# Single changes in a minibinder against Pseudomonas FliT

The target was the flagellar protein FliT from Pseudomonas.

Target sequence: MPSAAETCDHVLRLRALYDALADVLMREDWPALADVDRDIASYLSSADACPRDARHAEARLRLQVLHSQARQRCEAECERLRSRLRDYLERAEGRSAYQQSQLWGEGV

Starting binder sequence: MSKEDKKIEKRIDDLLDYLYYALENYEITEETRQEIIDSIKFLKRLKKNLEKASQETKQDLKNFITLLHFKVPFTVEAPWEKA

Predicted structure:
């Protein structure tokens, strides 16, 4: 059974991860977000990451909720950029097809 | 091809190498596998059309490369459900 001191240490780590994630998300620093995500994954892989009491469980849940928001923000921005880049490709590839049609004449 | 275009092209090639690595080495769902394959095809089309892109489009591409490189680990690793 973990001691009260061990539980407090885990709560402090989870709150530190939360603060780091909130900071990089606010700044939209995507490379830094990846580093924080790796730190979170490393912590959660440890056997001691399982919640032991209400304070530990609350701190973990708060981090999990923020992490889910970070994933949603990343996904949304990625999809926004994908859409803009897809529109570019359609225009760029259409120009190429048009040029090819002009070389072959109107029968193409 | 400009110096900037060559740098962007290298970043695309590095990301493609990472995506192929993920296909071979990550334990992923069929849905995620198809997403990675679609992303590979998309990046190849972007690389082919890079030189004539506007500066705005090139900036969008640089941002997209950064986000896609980061997003793939999020998608293939679900740390909350392992514990």
């Amino acid at each position: 059974m973990p001691s009260a001191a061990e539980t407090c240490d885990h709560v402090l780590r989870l709150r530190a991860l939360y603060d780091a994630l909130a900071d990089v998300l606010m700044r939209e620093d995507w490379p830094a977000l990846a580093d924080v995500d790796r730190d979170i994954a490393s912590y959660l892989s440890s056997a001691d990451a399982c919640p032991r009491d209400a304070r530990h469980a609350e701190a973990r849940l708060r981090l999990q909720v923020l992490h889910s928001q970070a994933r949603q923000r990343c996904e949304a921005e990625c999809e926004r950029l994908r859409s803009r880049l897809r529109d570019y490709l359609e225009r760029a590839e259409g120009r190429s097809a048009y040029q090819q049609s002009q070389l072959w004449g109107e029968g193409v | 091809m400009s110096k900037e275009d060559k740098k962007i092209e290298k970043r695309i090639d590095d990301l493609l190498d990472y995506l192929y690595y993920a296909l071979e080495n990550y334990e992923i769902t069929e849905e995620t596998r198809q997403e990675i394959i679609d992303s590979i095809k998309f990046l190849k089309r972007l690389k082919k059309n890079l030189e004539k892109a506007s500066q705005e489009t090139k900036q969008d591409l640089k941002n997209f490369i950064t986000l896609l490189h980061f997003k793939v680990p999020f998608t293939v690793e679900a740390p909350w459900e392992k514990a």

All structures and outcomes described here were computed rather than measured, so they are plausible but untested predictions.

## L67N

With L67N built into the binder, the target was predicted to find it much the same partner as the starting design, which served as the first reference. On the binder's third helix, L67 lay against target W30, E77 and C78. Asparagine kept those neighbours and added C74, while binder P79 lost touch with target A41. The site appeared to tolerate a polar side chain of similar size, but the change was not kept.

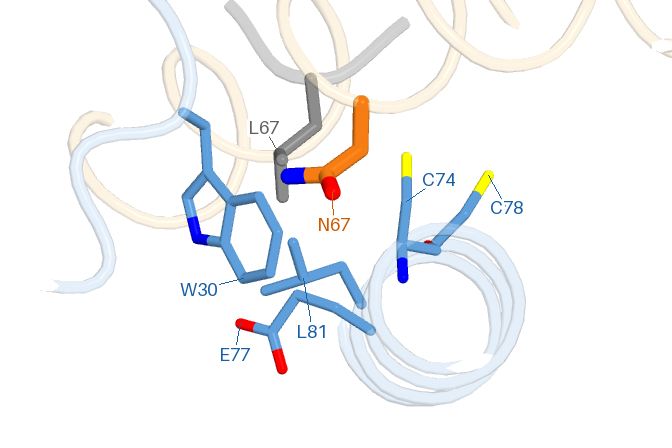
L67N beside target W30, C74, E77, C78 and L81, with the old side chain in gray, the new one in orange and the target's residues in blue. These views use one predicted model apiece and draw its polar contacts as dashes; a bond that most other predictions lack is treated as absent in the text.

## E77P

The modelled effect of E77P on binding was neutral. Binder position 77, in helix 3, made no lasting contact with the target as either glutamate or proline, so there was no direct interaction to lose. Nearby, binder P79 again came away from target A41. The reference kept its glutamate.

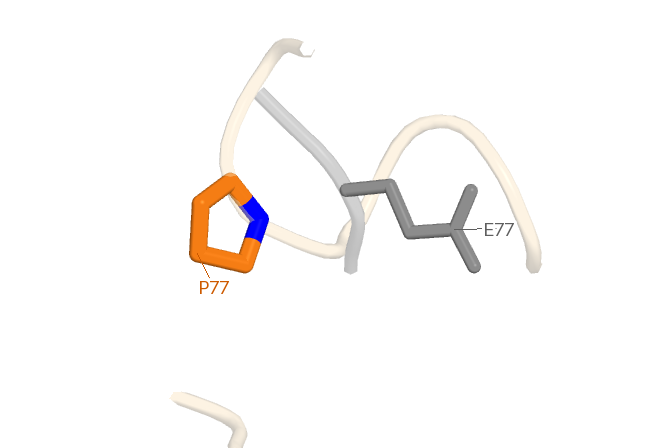
E77P, with the old binder laid onto the new pose and no target residue close enough to be drawn.

## F70M

Under F70M, predicted affinity for the target went up. In helix 3, F70 had rested on target L33, A34 and C74, and methionine held those contacts while also reaching D37. Methionine is still hydrophobic but slimmer and more flexible than a phenyl ring, so it may have followed this surface more closely. This design became the reference.

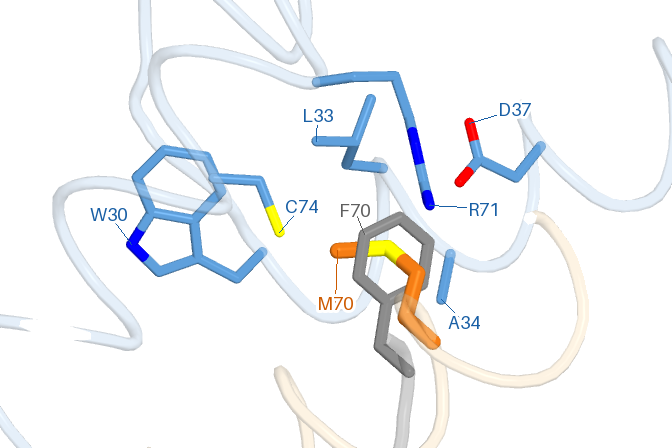
F70M among target W30, L33, A34, D37, R71 and C74.

## L46D

With L46D added, the binder was expected to be a looser partner for the target. L46, on helix 2, had sat against target L85 and L89, whereas aspartate reached only L89. A short, charged side chain is a poor match for leucines, which offer nothing in return for the water it sheds, and that may explain the loss in this background. The reference kept L46.

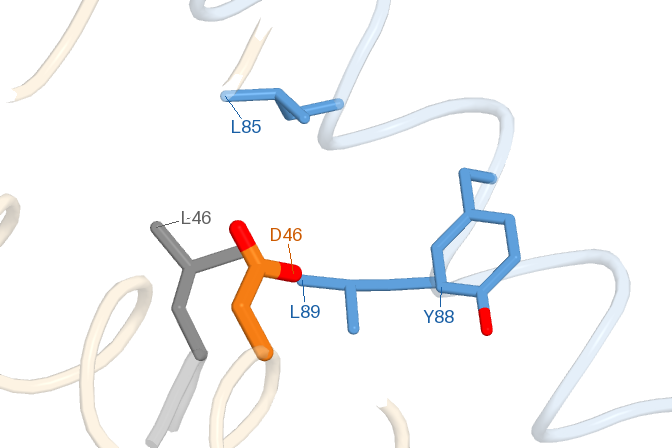
L46D facing target L85, Y88 and L89.

## E56Q

E56Q had a neutral effect on computed binding. E56, early in helix 3, had formed a salt bridge with target R84, and the uncharged glutamine only grazed that arginine. The bridge seemed to be worth little on its own, perhaps because binder D60 also paired with R84. The change was not carried forward.

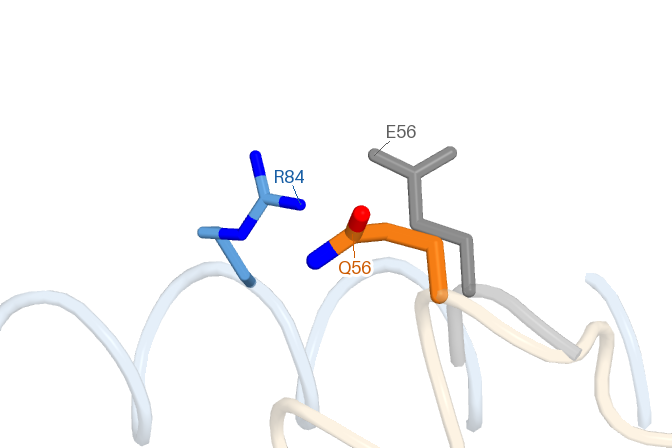
E56Q next to target R84.

## A53W

Under A53W, modelled affinity held steady. In the loop between helices 2 and 3, A53 had touched target Y88 and made a backbone hydrogen bond to it. Tryptophan spread across Y88, L89 and A92 but gave up that bond. Binder N49 also lost its packing and backbone hydrogen bond with Y88, while binder D60 gained a hydrogen bond to the same tyrosine. The gains and losses may have cancelled, and alanine stayed.

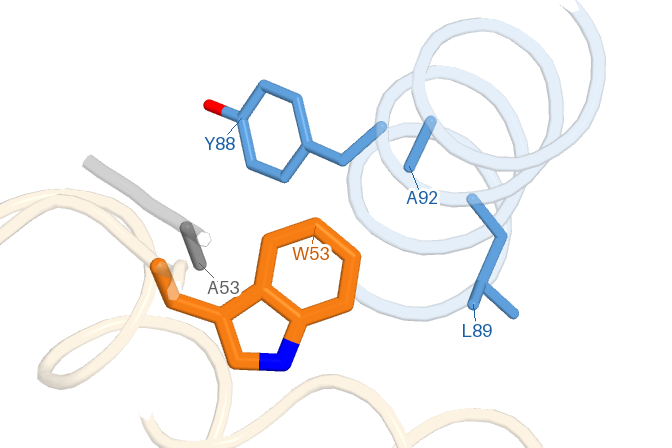
A53W with target Y88, L89 and A92.

## P73R

Once P73R was introduced, the target was predicted to find the binder a tighter partner. P73, in helix 3, had made no consistent contact with the target. Arginine formed a salt bridge with target D37 and lay along R38, despite their shared positive charge. The benefit could have come from reaching the target at all, or from relieving the helix of a proline, which cannot donate a backbone hydrogen bond. P73R joined F70M in the reference.

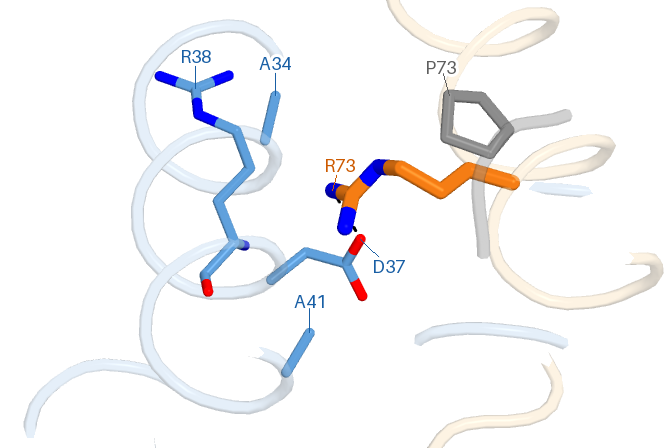
P73R near target A34, D37, R38 and A41.

## N49F

The predicted effect of N49F on binding was neutral. N49, on helix 2, had lain against target Y88, L89 and A92, with a backbone hydrogen bond to Y88. Phenylalanine preserved all of this and extended to E93 and S96. Those extra neighbours are polar and probably offered a hydrophobic ring little reward. The reference was unchanged.

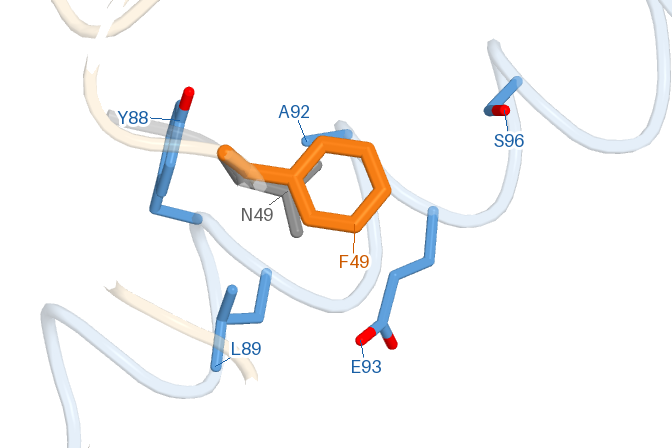
N49F alongside target Y88, L89, A92, E93 and S96.

## F42L

Under F42L, computed affinity stayed about level. The ring of F42, on helix 2, had covered target R82, L85, R86 and L89, while the smaller leucine met only L89. The contacts do not explain why so much packing could go at no evident cost. Phenylalanine remained in the reference.

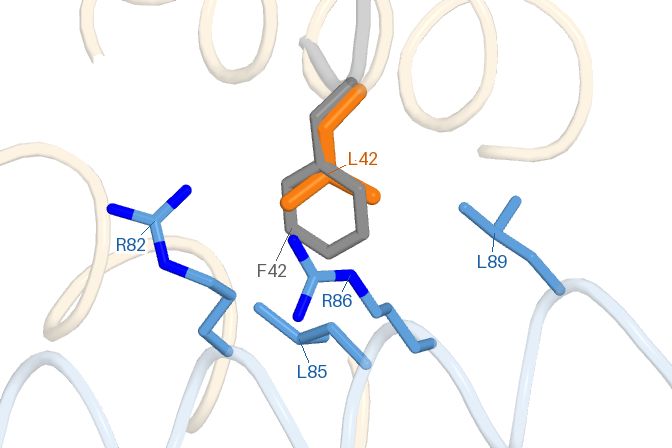
F42L opposite target R82, L85, R86 and L89.

## F74N

With F74N in place, the binder was modelled as a tighter partner for the target. In the reference, F74 on helix 3 leaned on target H67 and R71. Asparagine kept R71, let go of H67 and made a hydrogen bond to D37. Elsewhere, binder M70 lost contact with target A34, and binder T75 lost a hydrogen bond to target R71.

An amide can donate a hydrogen bond to a carboxylate, as a phenyl ring cannot, so asparagine plausibly suited this charged spot well enough to outweigh the losses. The reference now carried F70M, P73R and F74N.

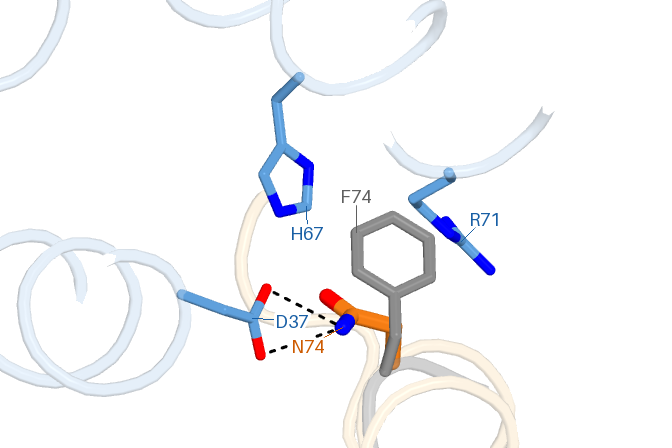
F74N with target D37, H67 and R71.

## A53M

A53M was neutral in its effect on predicted binding. Methionine at this loop position still touched target Y88, but alanine's backbone hydrogen bond to it was gone, and binder N49 no longer packed against that tyrosine. As with tryptophan, a larger residue seemed to rearrange the contacts around Y88 without improving them. The change was not kept.

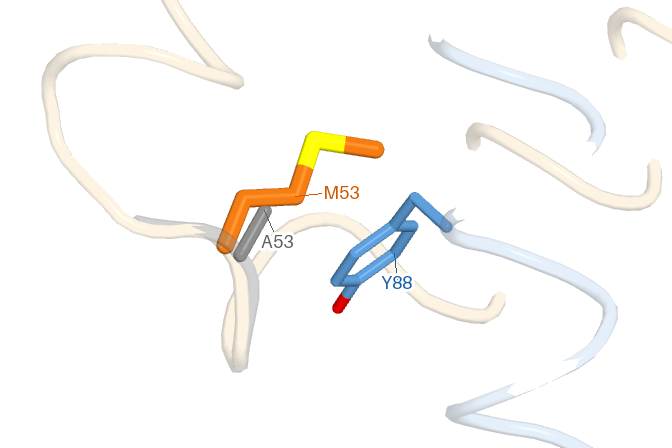
A53M beside target Y88.

## L46D on the later reference

Under L46D, now made alongside P73R and F74N as well as F70M, expected affinity held steady. Aspartate only brushed target L85 and L89, where leucine had packed against both. Binder N49 also lost its packing with target Y88, and binder L67 with target C78.

The same change had been unfavorable earlier, and the contacts do not account for the difference. Possibly the altered helix 3 made the design less dependent on this patch. Aspartate helped in neither background, and L46 stayed.

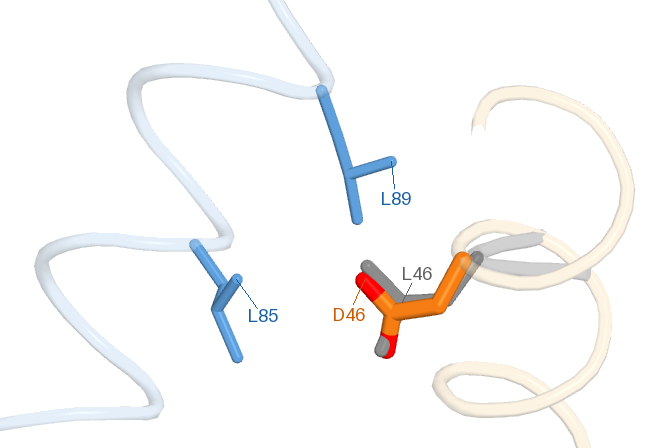
L46D with target L85 and L89.

## L68F

With L68F engineered in, the target was predicted to find the binder an essentially unchanged partner. Leucine and phenylalanine at this helix 3 position both touched only target C78. The differences lay elsewhere: target R82 gained a salt bridge from binder E35 and a hydrogen bond from binder S39, and binder D60 settled against target L85. These additions brought no clear advantage, and the reference kept leucine.

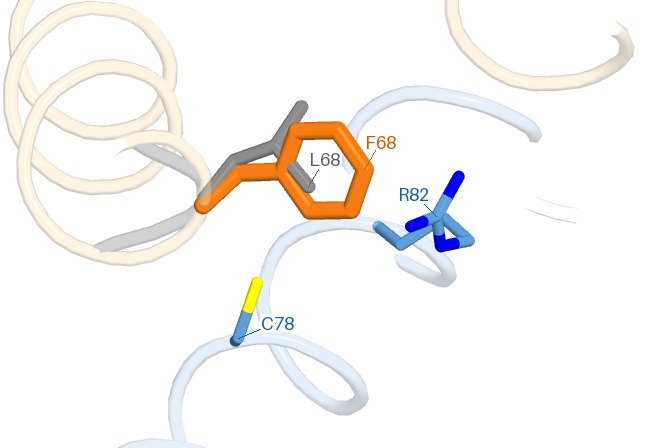
L68F near target C78 and R82.

## L61M

The computed effect of L61M on binding was neutral. L61, in helix 3, had rested on target L85. Methionine did the same and also reached Y88, while binder D60 picked up a contact with L85. One medium-sized hydrophobic side chain apparently served as well as the other, and the change was not carried forward.

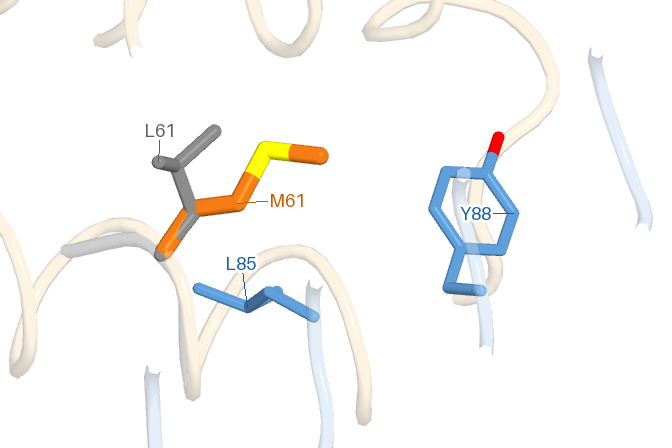
L61M against target L85 and Y88.

## N49I

Under N49I, predicted affinity was about the same. Isoleucine on helix 2 kept asparagine's contacts with target Y88 and L89, but lost A92 and the backbone hydrogen bond to Y88. Binder A53 lost its own backbone bond to Y88, and binder D60 gained packing against target L85. This suggested that the hydrogen bonds to the tyrosine were dispensable. N49 remained.

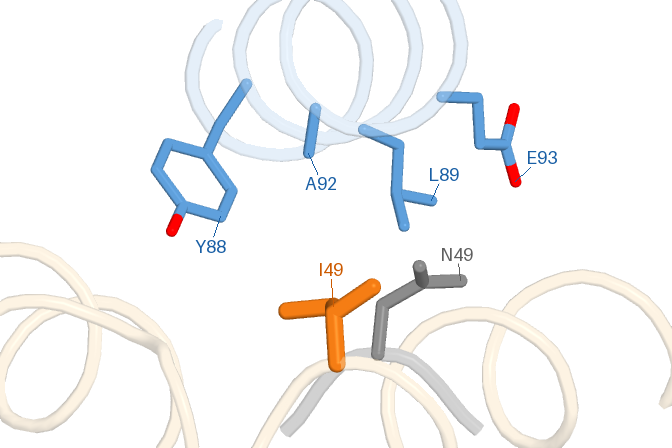
N49I among target Y88, L89, A92 and E93.

## T57L

Carrying T57L, the binder was expected to be neither a tighter nor a looser partner. T57, in helix 3, had touched target Y88, and the longer leucine reached L85 as well. Further along the helix, binder L68 came off target C78. The added hydrophobic contact was perhaps too modest to matter, or was offset by that loss. Threonine was retained.

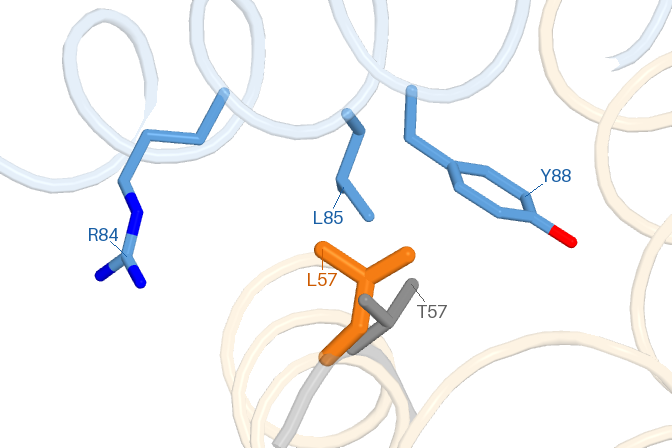
T57L beside target R84, L85 and Y88.

## T57S

The effect of T57S on modelled binding was neutral. Lacking threonine's methyl group, serine made only glancing contact with target L85 and Y88, while binder D60 gained a contact with L85. Since neither enlarging nor trimming the side chain mattered, position 57 probably contributed little. The reference stood.

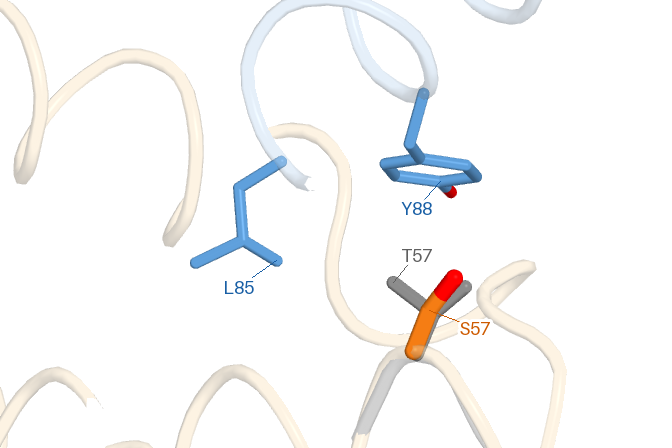
T57S with target L85 and Y88.

## R73Y

Under R73Y, computed affinity for the target held steady. Tyrosine on helix 3 gave up arginine's salt bridge with target D37 and its packing along R38, but also escaped the like charge of R38, and it lay on A41 instead. Binder M70 regained target A34 and binder A83 met target L44, while binder L68 lost target C78.

The salt bridge was therefore unlikely to be the whole reason that arginine had improved on proline. Both arginine and tyrosine reached the target, and both allow normal helical hydrogen bonding. R73 was kept.

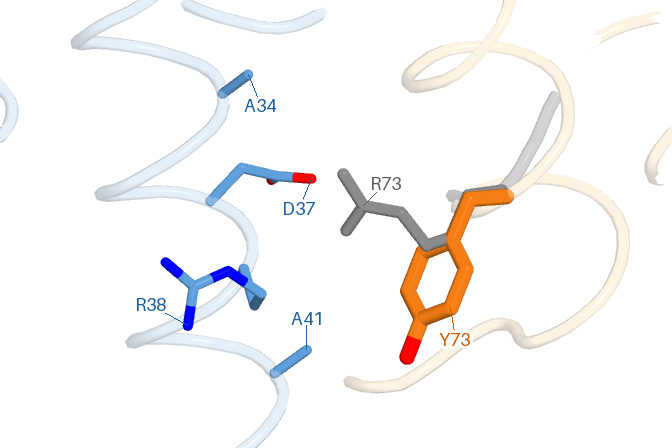
R73Y near target A34, D37, R38 and A41.

## The final design

The best design overall carried F70M, P73R and F74N. It was predicted to bind far better than the starting design, and its interface was modelled with confidence.

Final binder sequence: MSKEDKKIEKRIDDLLDYLYYALENYEITEETRQEIIDSIKFLKRLKKNLEKASQETKQDLKNFITLLHMKVRNTVEAPWEKA

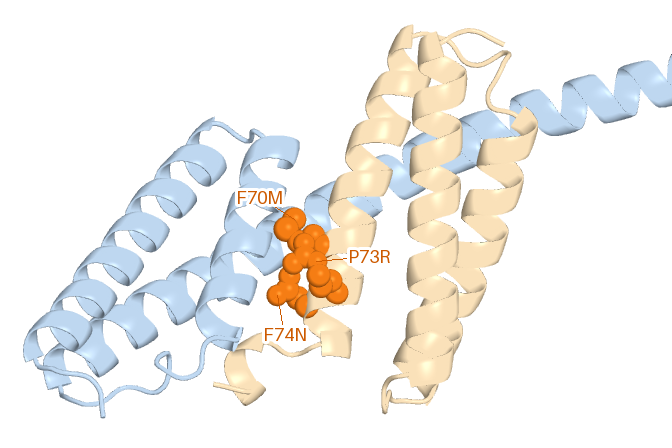
The whole final complex, with the target in pale blue, the binder in pale orange and the side chains changed by F70M, P73R and F74N as orange spheres.

## What FliT wants from a binder

The predictions favored attention to the stretch of binder helix 3 facing target D37, a residue that every retained change touched. At binder position 70 they preferred flexible methionine to phenylalanine, against target L33, D37 and C74. At 73 they preferred a residue that suits a helix and reaches the target, with arginine and tyrosine doing about equally well. At 74 they preferred asparagine, a small hydrogen-bond donor, to an aromatic ring.

The rest of the modelled interface was largely hydrophobic. Binder F42, L46, L61 and F64 gathered around target L85, binder L67 lay against target W30 and C78, and binder W80 sat among target I40, L44, L63 and H67. Salt bridges joined binder R45 to target E93, binder E56 and D60 to target R84, and binder K71 to target E75 and E79. Binder R45, D60, F64, K71 and W80 were never varied, so their importance rested on contacts alone.

The predictions argued against proline at binder position 73 and phenylalanine at 70 or 74. They also made leucine the safer choice at 46, where aspartate hurt in one background and was tolerated in another. Larger hydrophobic side chains at binder positions 49, 53 and 57, around target Y88, earned nothing. Overall, the predictions favored matching the local chemistry near target D37 over simply covering more surface.